Designing a minibinder against a sigma-70 family RNA polymerase sigma factor

Target sequence: MADPMTMSRLKAYRRNASAIEDIKAELSGKYVADSISVCTPPSYTPHSTRIDGFLPSGDTLSLLCEQARLEREQRSVEEFIKGIEDYQTRRMFVLKFIKGKTYLQIAMQVSGGRMSESGVRMKIQRYLQEK

Starting binder sequence: SLKESVKRILESIGGVEVKYIIEDEDENDNEVVVAELKVEGKPVILMVKKNKNKNLIFSYDLDGKVYYFQGKDEKDLEEDVREVIKEIKEAIAQ

In silico complex, binder last:
Amino acid sequence: MADPMTMSRLKAYRRNASAIEDIKAELSGKYVADSISVCTPPSYTPHSTRIDGFLPSGDTLSLLCEQARLEREQRSVEEFIKGIEDYQTRRMFVLKFIKGKTYLQIAMQVSGGRMSESGVRMKIQRYLQEK
Amino acid sequence: SLKESVKRILESIGGVEVKYIIEDEDENDNEVVVAELKVEGKPVILMVKKNKNKNLIFSYDLDGKVYYFQGKDEKDLEEDVREVIKEIKEAIAQ
């Protein structure tokens, strides 16, 4: 059973994107063989050895696991937004949470000025309450 | 809370029906309350914002236009809400 989408998770999207880029920068110059091996139980047999398959250090393992967690969260948000059937509502969510527009900018872009900043804010929050 | 105070005041005013009310923050972490109302039967969206200096700023959507009202200090919340609603009612009567 998937956790419900929340305003908090949506608002985190852009911050998480920045965190992923910071993790990638910190991993720059490190060799990583297989991210799936990083997230599996540590009780592998001792025969798993390859030059391009090094097991990462504890710090590198932690960064890779966090990156995978964040990327999973980003995909969940993106899939939620793609799943919004109403085009106008979907566009509001994209502009707000993916593009980082203000509610005023969204009101101007979506309705040509017929919907106010407060109207956009209300519509987004009502949609989340209804799920 | 600001939301509860605003709701209570609006519910005390004749001719005002509160359909839905939310709380949020703006980009500067100011408290925002938005209320979807019927005032004398007309749909109105009222916004109440309290800035960091505790000054109140109001806006309302009526007939596709947005109007702004500069409030006072948060301690004058009820007076300001009643004055904004009076202004809305006057605009509807035109």

The target was a sigma-70 family RNA polymerase sigma factor, and the binder was a minibinder of 94 residues. The site centered on a target helix carrying E117, S118, G119, R121, M122, Q125, R126 and Q129. It also took in the target's S116, in the loop just before that helix, along with M7, K11, T102 and Y103. All that is said here about structures and outcomes comes from computational prediction, with nothing measured.

The starting binder faced this site with its beta strands. On its first strand, Y20 and I22 lay against the target helix around M122, while D24 and E25 formed salt bridges with target K11, and D24 also paired with target R121. On its second strand, V32 touched target R121, V34 touched target M122, and E36 paired with target R126. Farther out, binder E27 rested on target T102, and binder D61 made a hydrogen bond to target S116.

Each mutant was made from the parent sequence, meaning the best design up to that point, and was compared with it. All replacements were in the binder.

1. Y20->M/I45->Y scored above the starting design and became the parent sequence. On the first strand, methionine lay against target M122, R126 and Q129, as the tyrosine had. On the third strand, isoleucine had only grazed target S118 and G119, whereas the new tyrosine settled against them and reached target M122. Binder D24 meanwhile stopped packing against target R121. Glycine leaves a helix surface open to a broad ring, so better coverage by Y45 was a plausible source of the gain, but neither replacement was tested alone.

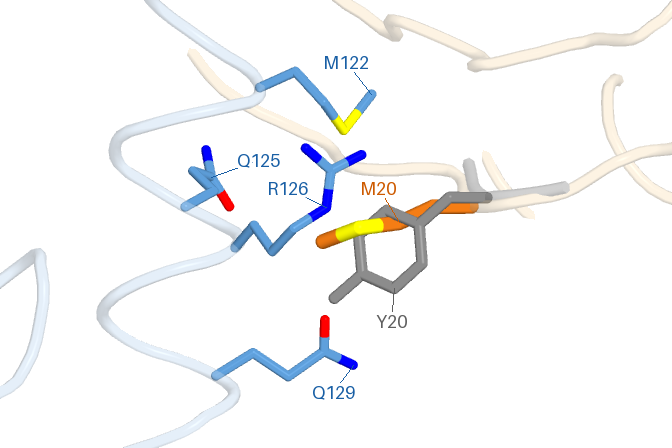
Y20->M, with the old side chain in gray, the new one in orange, and target M122, Q125, R126 and Q129 in blue. Here and below, any dashes link polar atoms that lie close in one sampled model; the description keeps to bonds found in a majority of the models.

2. E36->G was predicted to weaken binding. The glutamate, on the second strand, had rested against target M122 and formed a salt bridge with target R126. Glycine kept only a trace of the M122 contact, and a backbone hydrogen bond between binder E23 and target Q125 also disappeared. The loss of packing and charge pairing probably mattered, and glycine's flexibility may have loosened the strand as well.

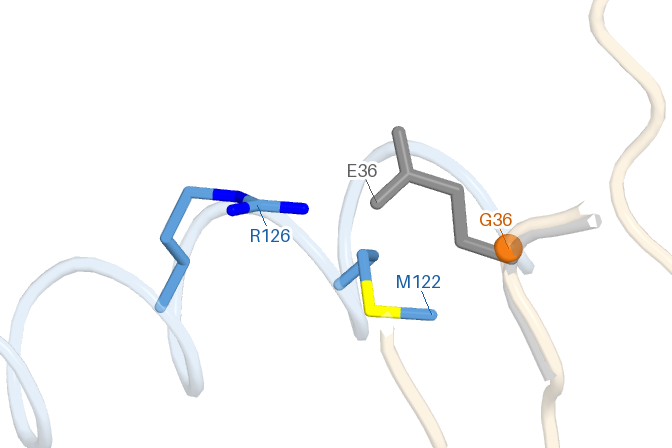
E36->G beside target M122 and R126.

3. I22->S scored far below the parent sequence. From the first strand, isoleucine had fitted against target R121, M122 and Q125, but serine reached only Q125. New contacts appeared elsewhere, from binder V34 to target R121 and from binder M47 and K49 to target E117, without making up the difference. The methionine and the carbon stem of the arginine offered a greasy patch, which a small polar side chain was probably unable to cover.

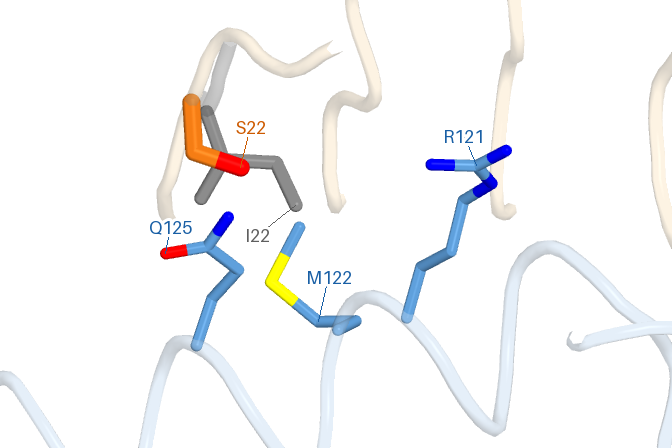
I22->S with target R121, M122 and Q125.

4. With D24->S, predicted binding weakened. The aspartate on the first strand had formed salt bridges with target K11 and R121. Serine lay against R121 and made a hydrogen bond to it, but carried no charge and lost the link to K11. This suggested that a neutral hydrogen bond was a poor substitute for a carboxylate between these basic side chains.

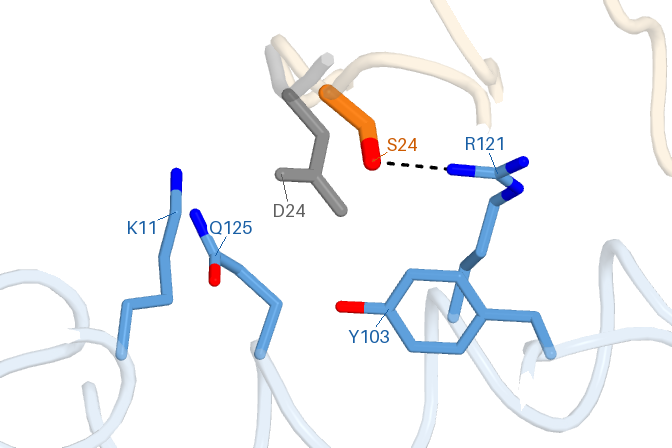
D24->S among target K11, Y103, R121 and Q125.

5. D24->N also scored below the parent sequence. Asparagine is almost the same size and shape as aspartate, yet the salt bridges to target K11 and R121 gave way to no stable contact at all, and the binder adopted a different pose. That shift made a purely local reading less secure. Still, both replacements at position 24 removed the negative charge and both did worse, which pointed to charge as the useful feature.

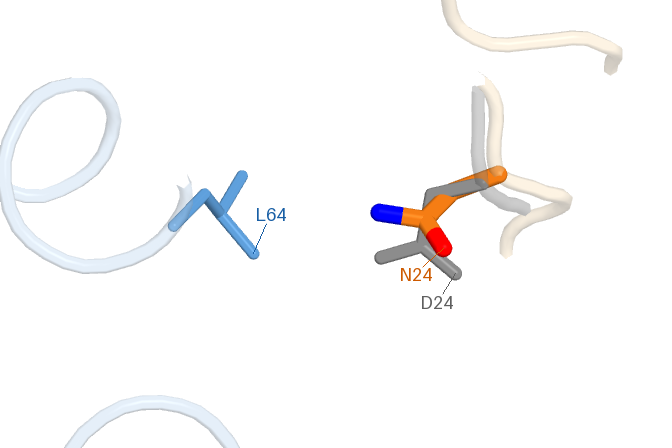
D24->N near target L64, with the old binder overlaid on the new pose.

6. M20->E was predicted to weaken binding. Methionine had stretched across target M122, R126 and Q129. Glutamate stayed against M122 and formed a salt bridge with R126, but gave up the packing on R126 and Q129, while binder D24 regained its packing against target R121. Broad nonpolar contact seemed to be worth more here than an added charge pair, perhaps because binder E36 already supplied a partner for target R126.

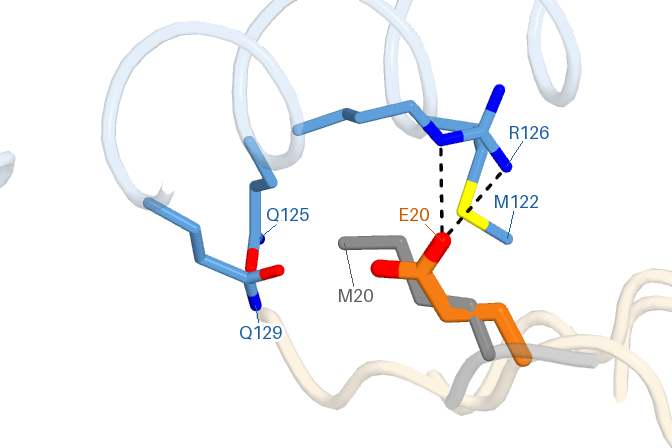
M20->E facing target M122, Q125, R126 and Q129.

7. N51->D scored about level with the parent sequence and was not kept. Neither asparagine nor aspartate made a lasting contact with the target from this spot on the third strand. Although the site was rich in basic residues, an extra negative charge apparently offered little without a partner within reach.

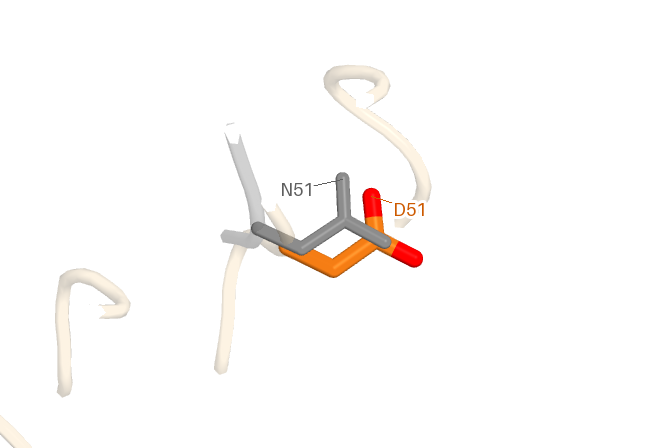
N51->D, with no target residue near enough to be shown.

8. D61->Q left predicted binding essentially unchanged, so the aspartate stayed. On the fourth strand, both side chains made a hydrogen bond to target S116, and the mutant also brought binder M47 against target E117. A serine hydroxyl can pair with an amide as well as with a carboxylate, which may explain why this position tolerated a longer, neutral residue.

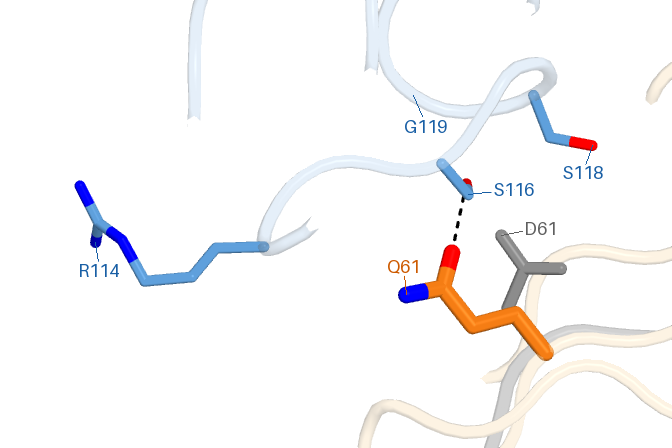
D61->Q alongside target R114, S116, S118 and G119.

9. E25->D was predicted to strengthen binding, and this mutant became the parent sequence. Like the glutamate before it, the aspartate on the first strand formed a salt bridge with target K11 and a backbone hydrogen bond with target R121. The differences lay on the third strand, where binder M47 came to rest on target E117 and binder K49 formed a salt bridge with it, at the price of sitting near the positive charge of target R121. The shorter acid may have let the sheet seat more favorably, although its own contacts did not explain the gain.

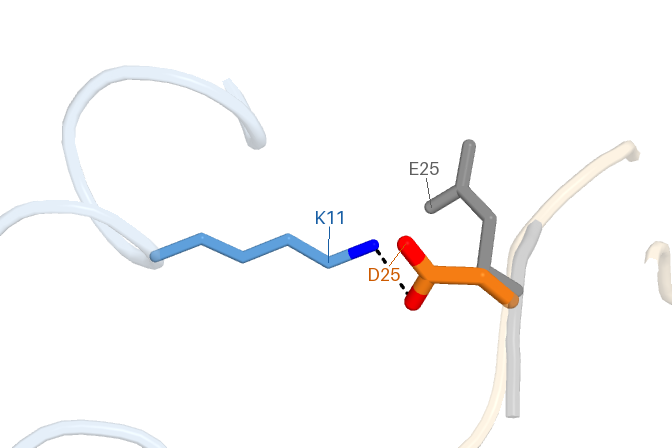
E25->D next to target K11.

10. I57->T scored above the parent sequence and was carried forward. Neither residue at this position on the fourth strand held a stable contact with the target, so the contacts gave no explanation. Threonine keeps the beta branching that suits a strand while being more polar, and an effect on the binder's own fold or surface was one possibility.

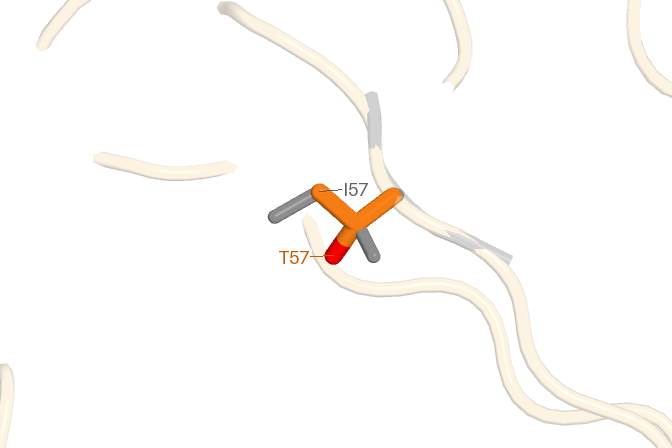
I57->T, with no target residue in drawing range.

11. V81->I made no appreciable difference to predicted binding and was set aside. The position lay in the binder's second helix, and neither side chain engaged the target. A neutral result was unsurprising for the addition of one carbon to an already hydrophobic residue away from the interface.

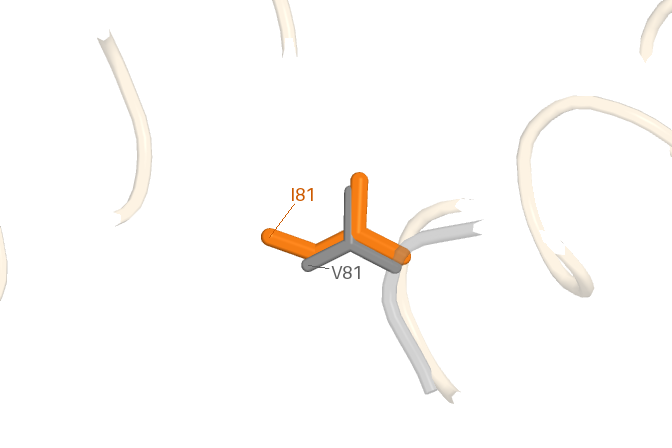
V81->I, too far from the target for any of its residues to appear.

12. M47->Q scored below the parent sequence. Methionine on the third strand had leaned against target E117, whereas glutamine made a hydrogen bond to target S118 instead. Binder V34 lost its contact with that same serine, and binder D24 gained packing against target R121. An amide must shed bound water to enter an interface, and the new hydrogen bond probably did not repay both that cost and the lost nonpolar contact.

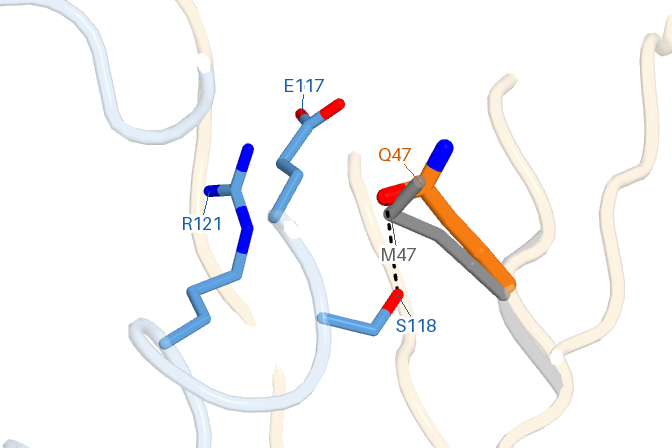
M47->Q with target E117, S118 and R121.

13. E36->D scored on a par with the parent sequence, which kept its glutamate. Aspartate preserved both the contact with target M122 and the salt bridge with target R126. Set beside the earlier glycine mutant, this suggested that the position benefited from an acidic side chain but was forgiving about its length.

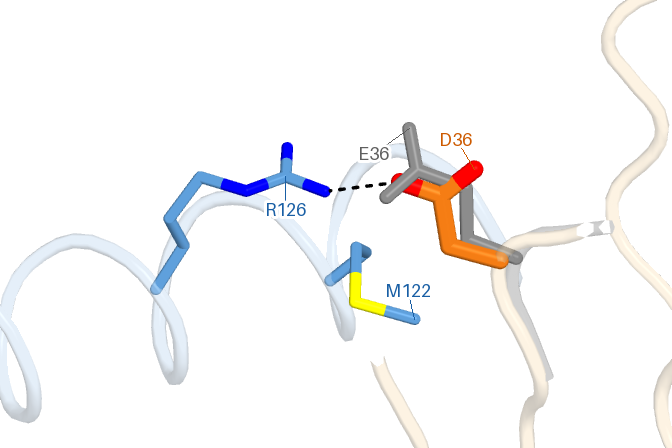
E36->D beside target M122 and R126.

14. V32->S was predicted to weaken binding sharply. Valine on the second strand had lain against target R121, and with serine the binder could not be placed on the target with confidence, leaving no new contacts to interpret. Valine both favors a beta strand and offers a nonpolar surface for an arginine side chain to rest on. Losing either property could have contributed.

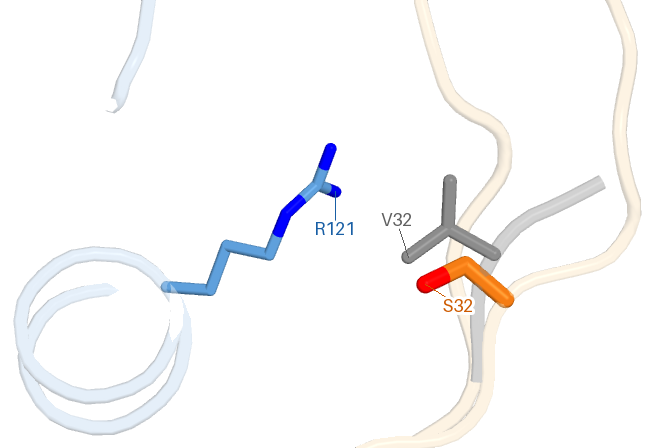
V32->S next to target R121.

15. K49->F/D61->S scored far below the parent sequence. Binder K49 had formed a salt bridge with target E117 while sitting close to target R121, and binder D61 had made a hydrogen bond to target S116. The mutant had no reliable bound arrangement. Phenylalanine removed the possible repulsion from the arginine, but it could not form the salt bridge and added a bulky ring, while serine may have been too short to reach its partner. The effects of the two replacements could not be separated.

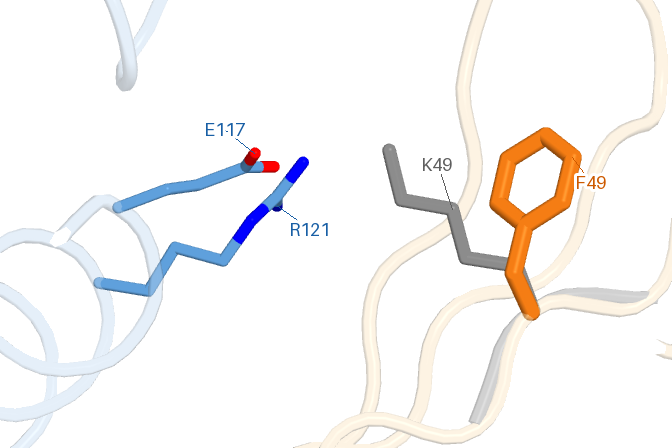
K49->F near target E117 and R121, with the mutant overlaid on the earlier design's pose.

16. For D25->P/E36->L, the prediction was much weaker binding. Binder D25 had paired with target K11 and made a backbone hydrogen bond to target R121, and binder E36 had touched target M122 and paired with target R126. Where the mutant sat on the target was uncertain. Both replacements removed an acid facing a basic residue, and proline, which has no backbone NH, may also have distorted the end of the first strand. Either or both could have caused the drop.

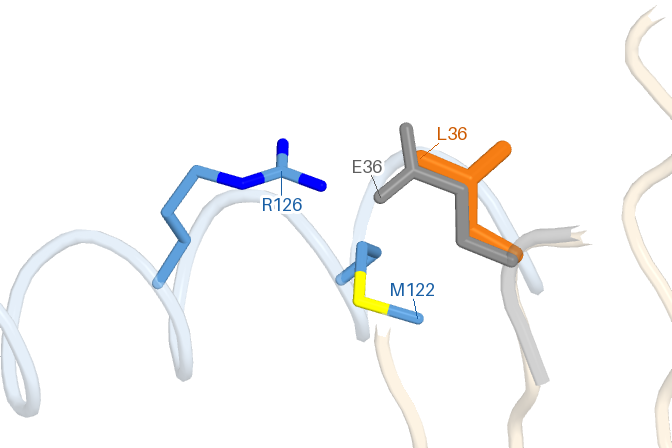
E36->L near target M122 and R126, with the mutant superimposed on the earlier design's pose.

17. A35->Q scored below the parent sequence. Alanine and glutamine each only brushed target M122, so the contacts did not account for the result. Side chains alternate sides along a strand, and binder V34 and E36 both faced the target. Position 35 therefore probably pointed into the binder's own core, where a larger polar residue would fit poorly.

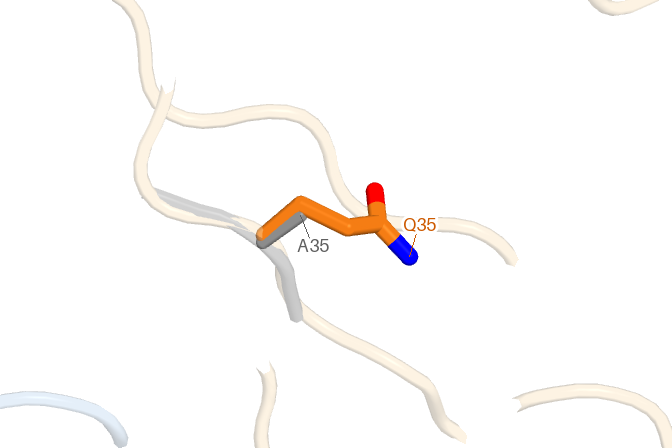
A35->Q, with no target residue close enough to be included.

18. Y45->K was predicted to weaken binding greatly. Tyrosine had covered target S118, G119 and M122, while lysine kept S118 and G119 but lost M122. A slender, flexible chain probably covered this part of the helix less well than a ring, and its positive charge may have been unwelcome at an already basic site. The result supported the value of tyrosine here, though it did not settle which replacement had helped in the first mutant.

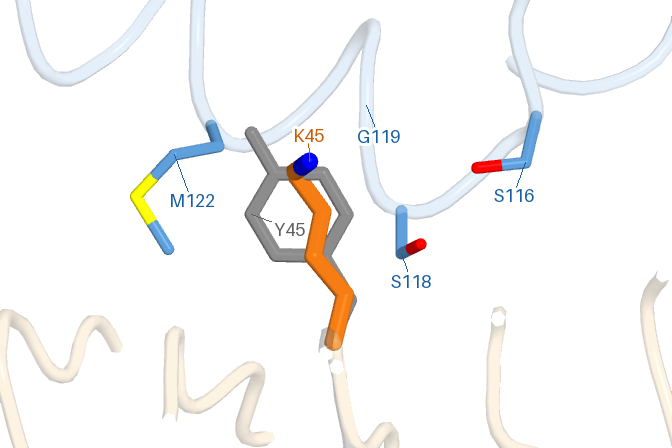
Y45->K facing target S116, S118, G119 and M122.

19. V32->D scored far below the parent sequence. Aspartate stayed against target R121, as valine had, and even added a salt bridge to it, but the first strand's contacts rearranged. Binder D25 lost its salt bridge to target K11 and its backbone hydrogen bond to target R121, and binder E23 lost its backbone hydrogen bond to target Q125. In exchange, binder D24 touched target Y103, binder D25 made a backbone hydrogen bond to target K11, and binder D26 paired with target K96. Since serine had also fared badly here, the likeliest reading was that position 32 needed a nonpolar, strand-favoring residue, even with an arginine next to it.

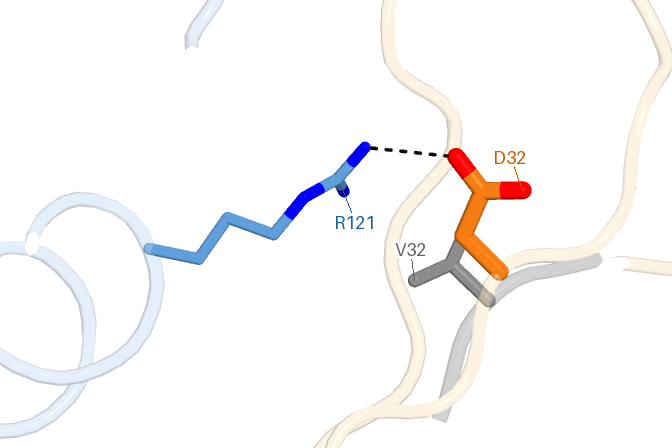
V32->D beside target R121.

The best design overall was mutant 10, which carried Y20->M/E25->D/I45->Y/I57->T relative to the starting binder. It scored far above that starting point, and its interface was predicted with confidence.

Final binder sequence: SLKESVKRILESIGGVEVKMIIEDDDENDNEVVVAELKVEGKPVYLMVKKNKNKNLTFSYDLDGKVYYFQGKDEKDLEEDVREVIKEIKEAIAQ

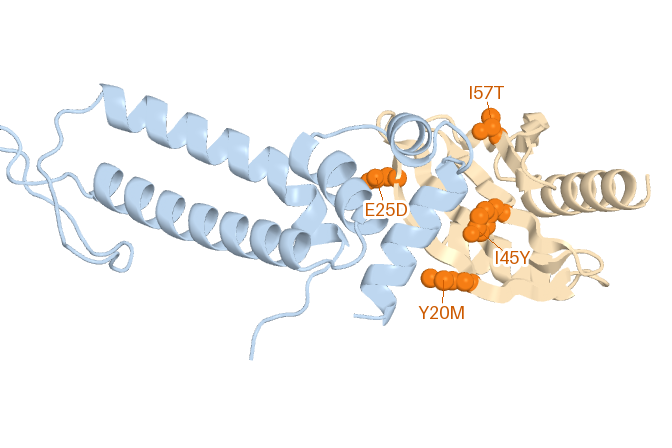
The whole final complex, with the target in pale blue, the binder in pale orange, and the side chains that differ from the start as orange spheres.

The predictions favored a binder that laid a largely nonpolar sheet over the target helix from E117 to Q129. Binder I22 and V32 against target R121, and the ring of binder Y45 over target S118, G119 and M122, were where single replacements cost the most. Methionine was preferred to the polar alternatives tried at binder positions 20 and 47. Binder V34 sat in the same patch but was never varied.

Around that patch, the predictions favored acids placed to meet the target's basic residues: aspartate at binder position 24 for target K11 and R121, aspartate over glutamate at 25 for target K11, and either acid at 36 for target R126. At binder position 61, aspartate and glutamine served about equally as partners for target S116. Binder K49 paired with target E117, though it was never tested alone, and threonine was favored at binder position 57 for reasons the contacts did not reveal.

The predictions argued against putting polar or charged residues into the nonpolar patch, even where they gained a salt bridge or hydrogen bond. They also argued against removing the charge from the paired acids, and against replacing the small alanine at binder position 35 with a bulky polar side chain.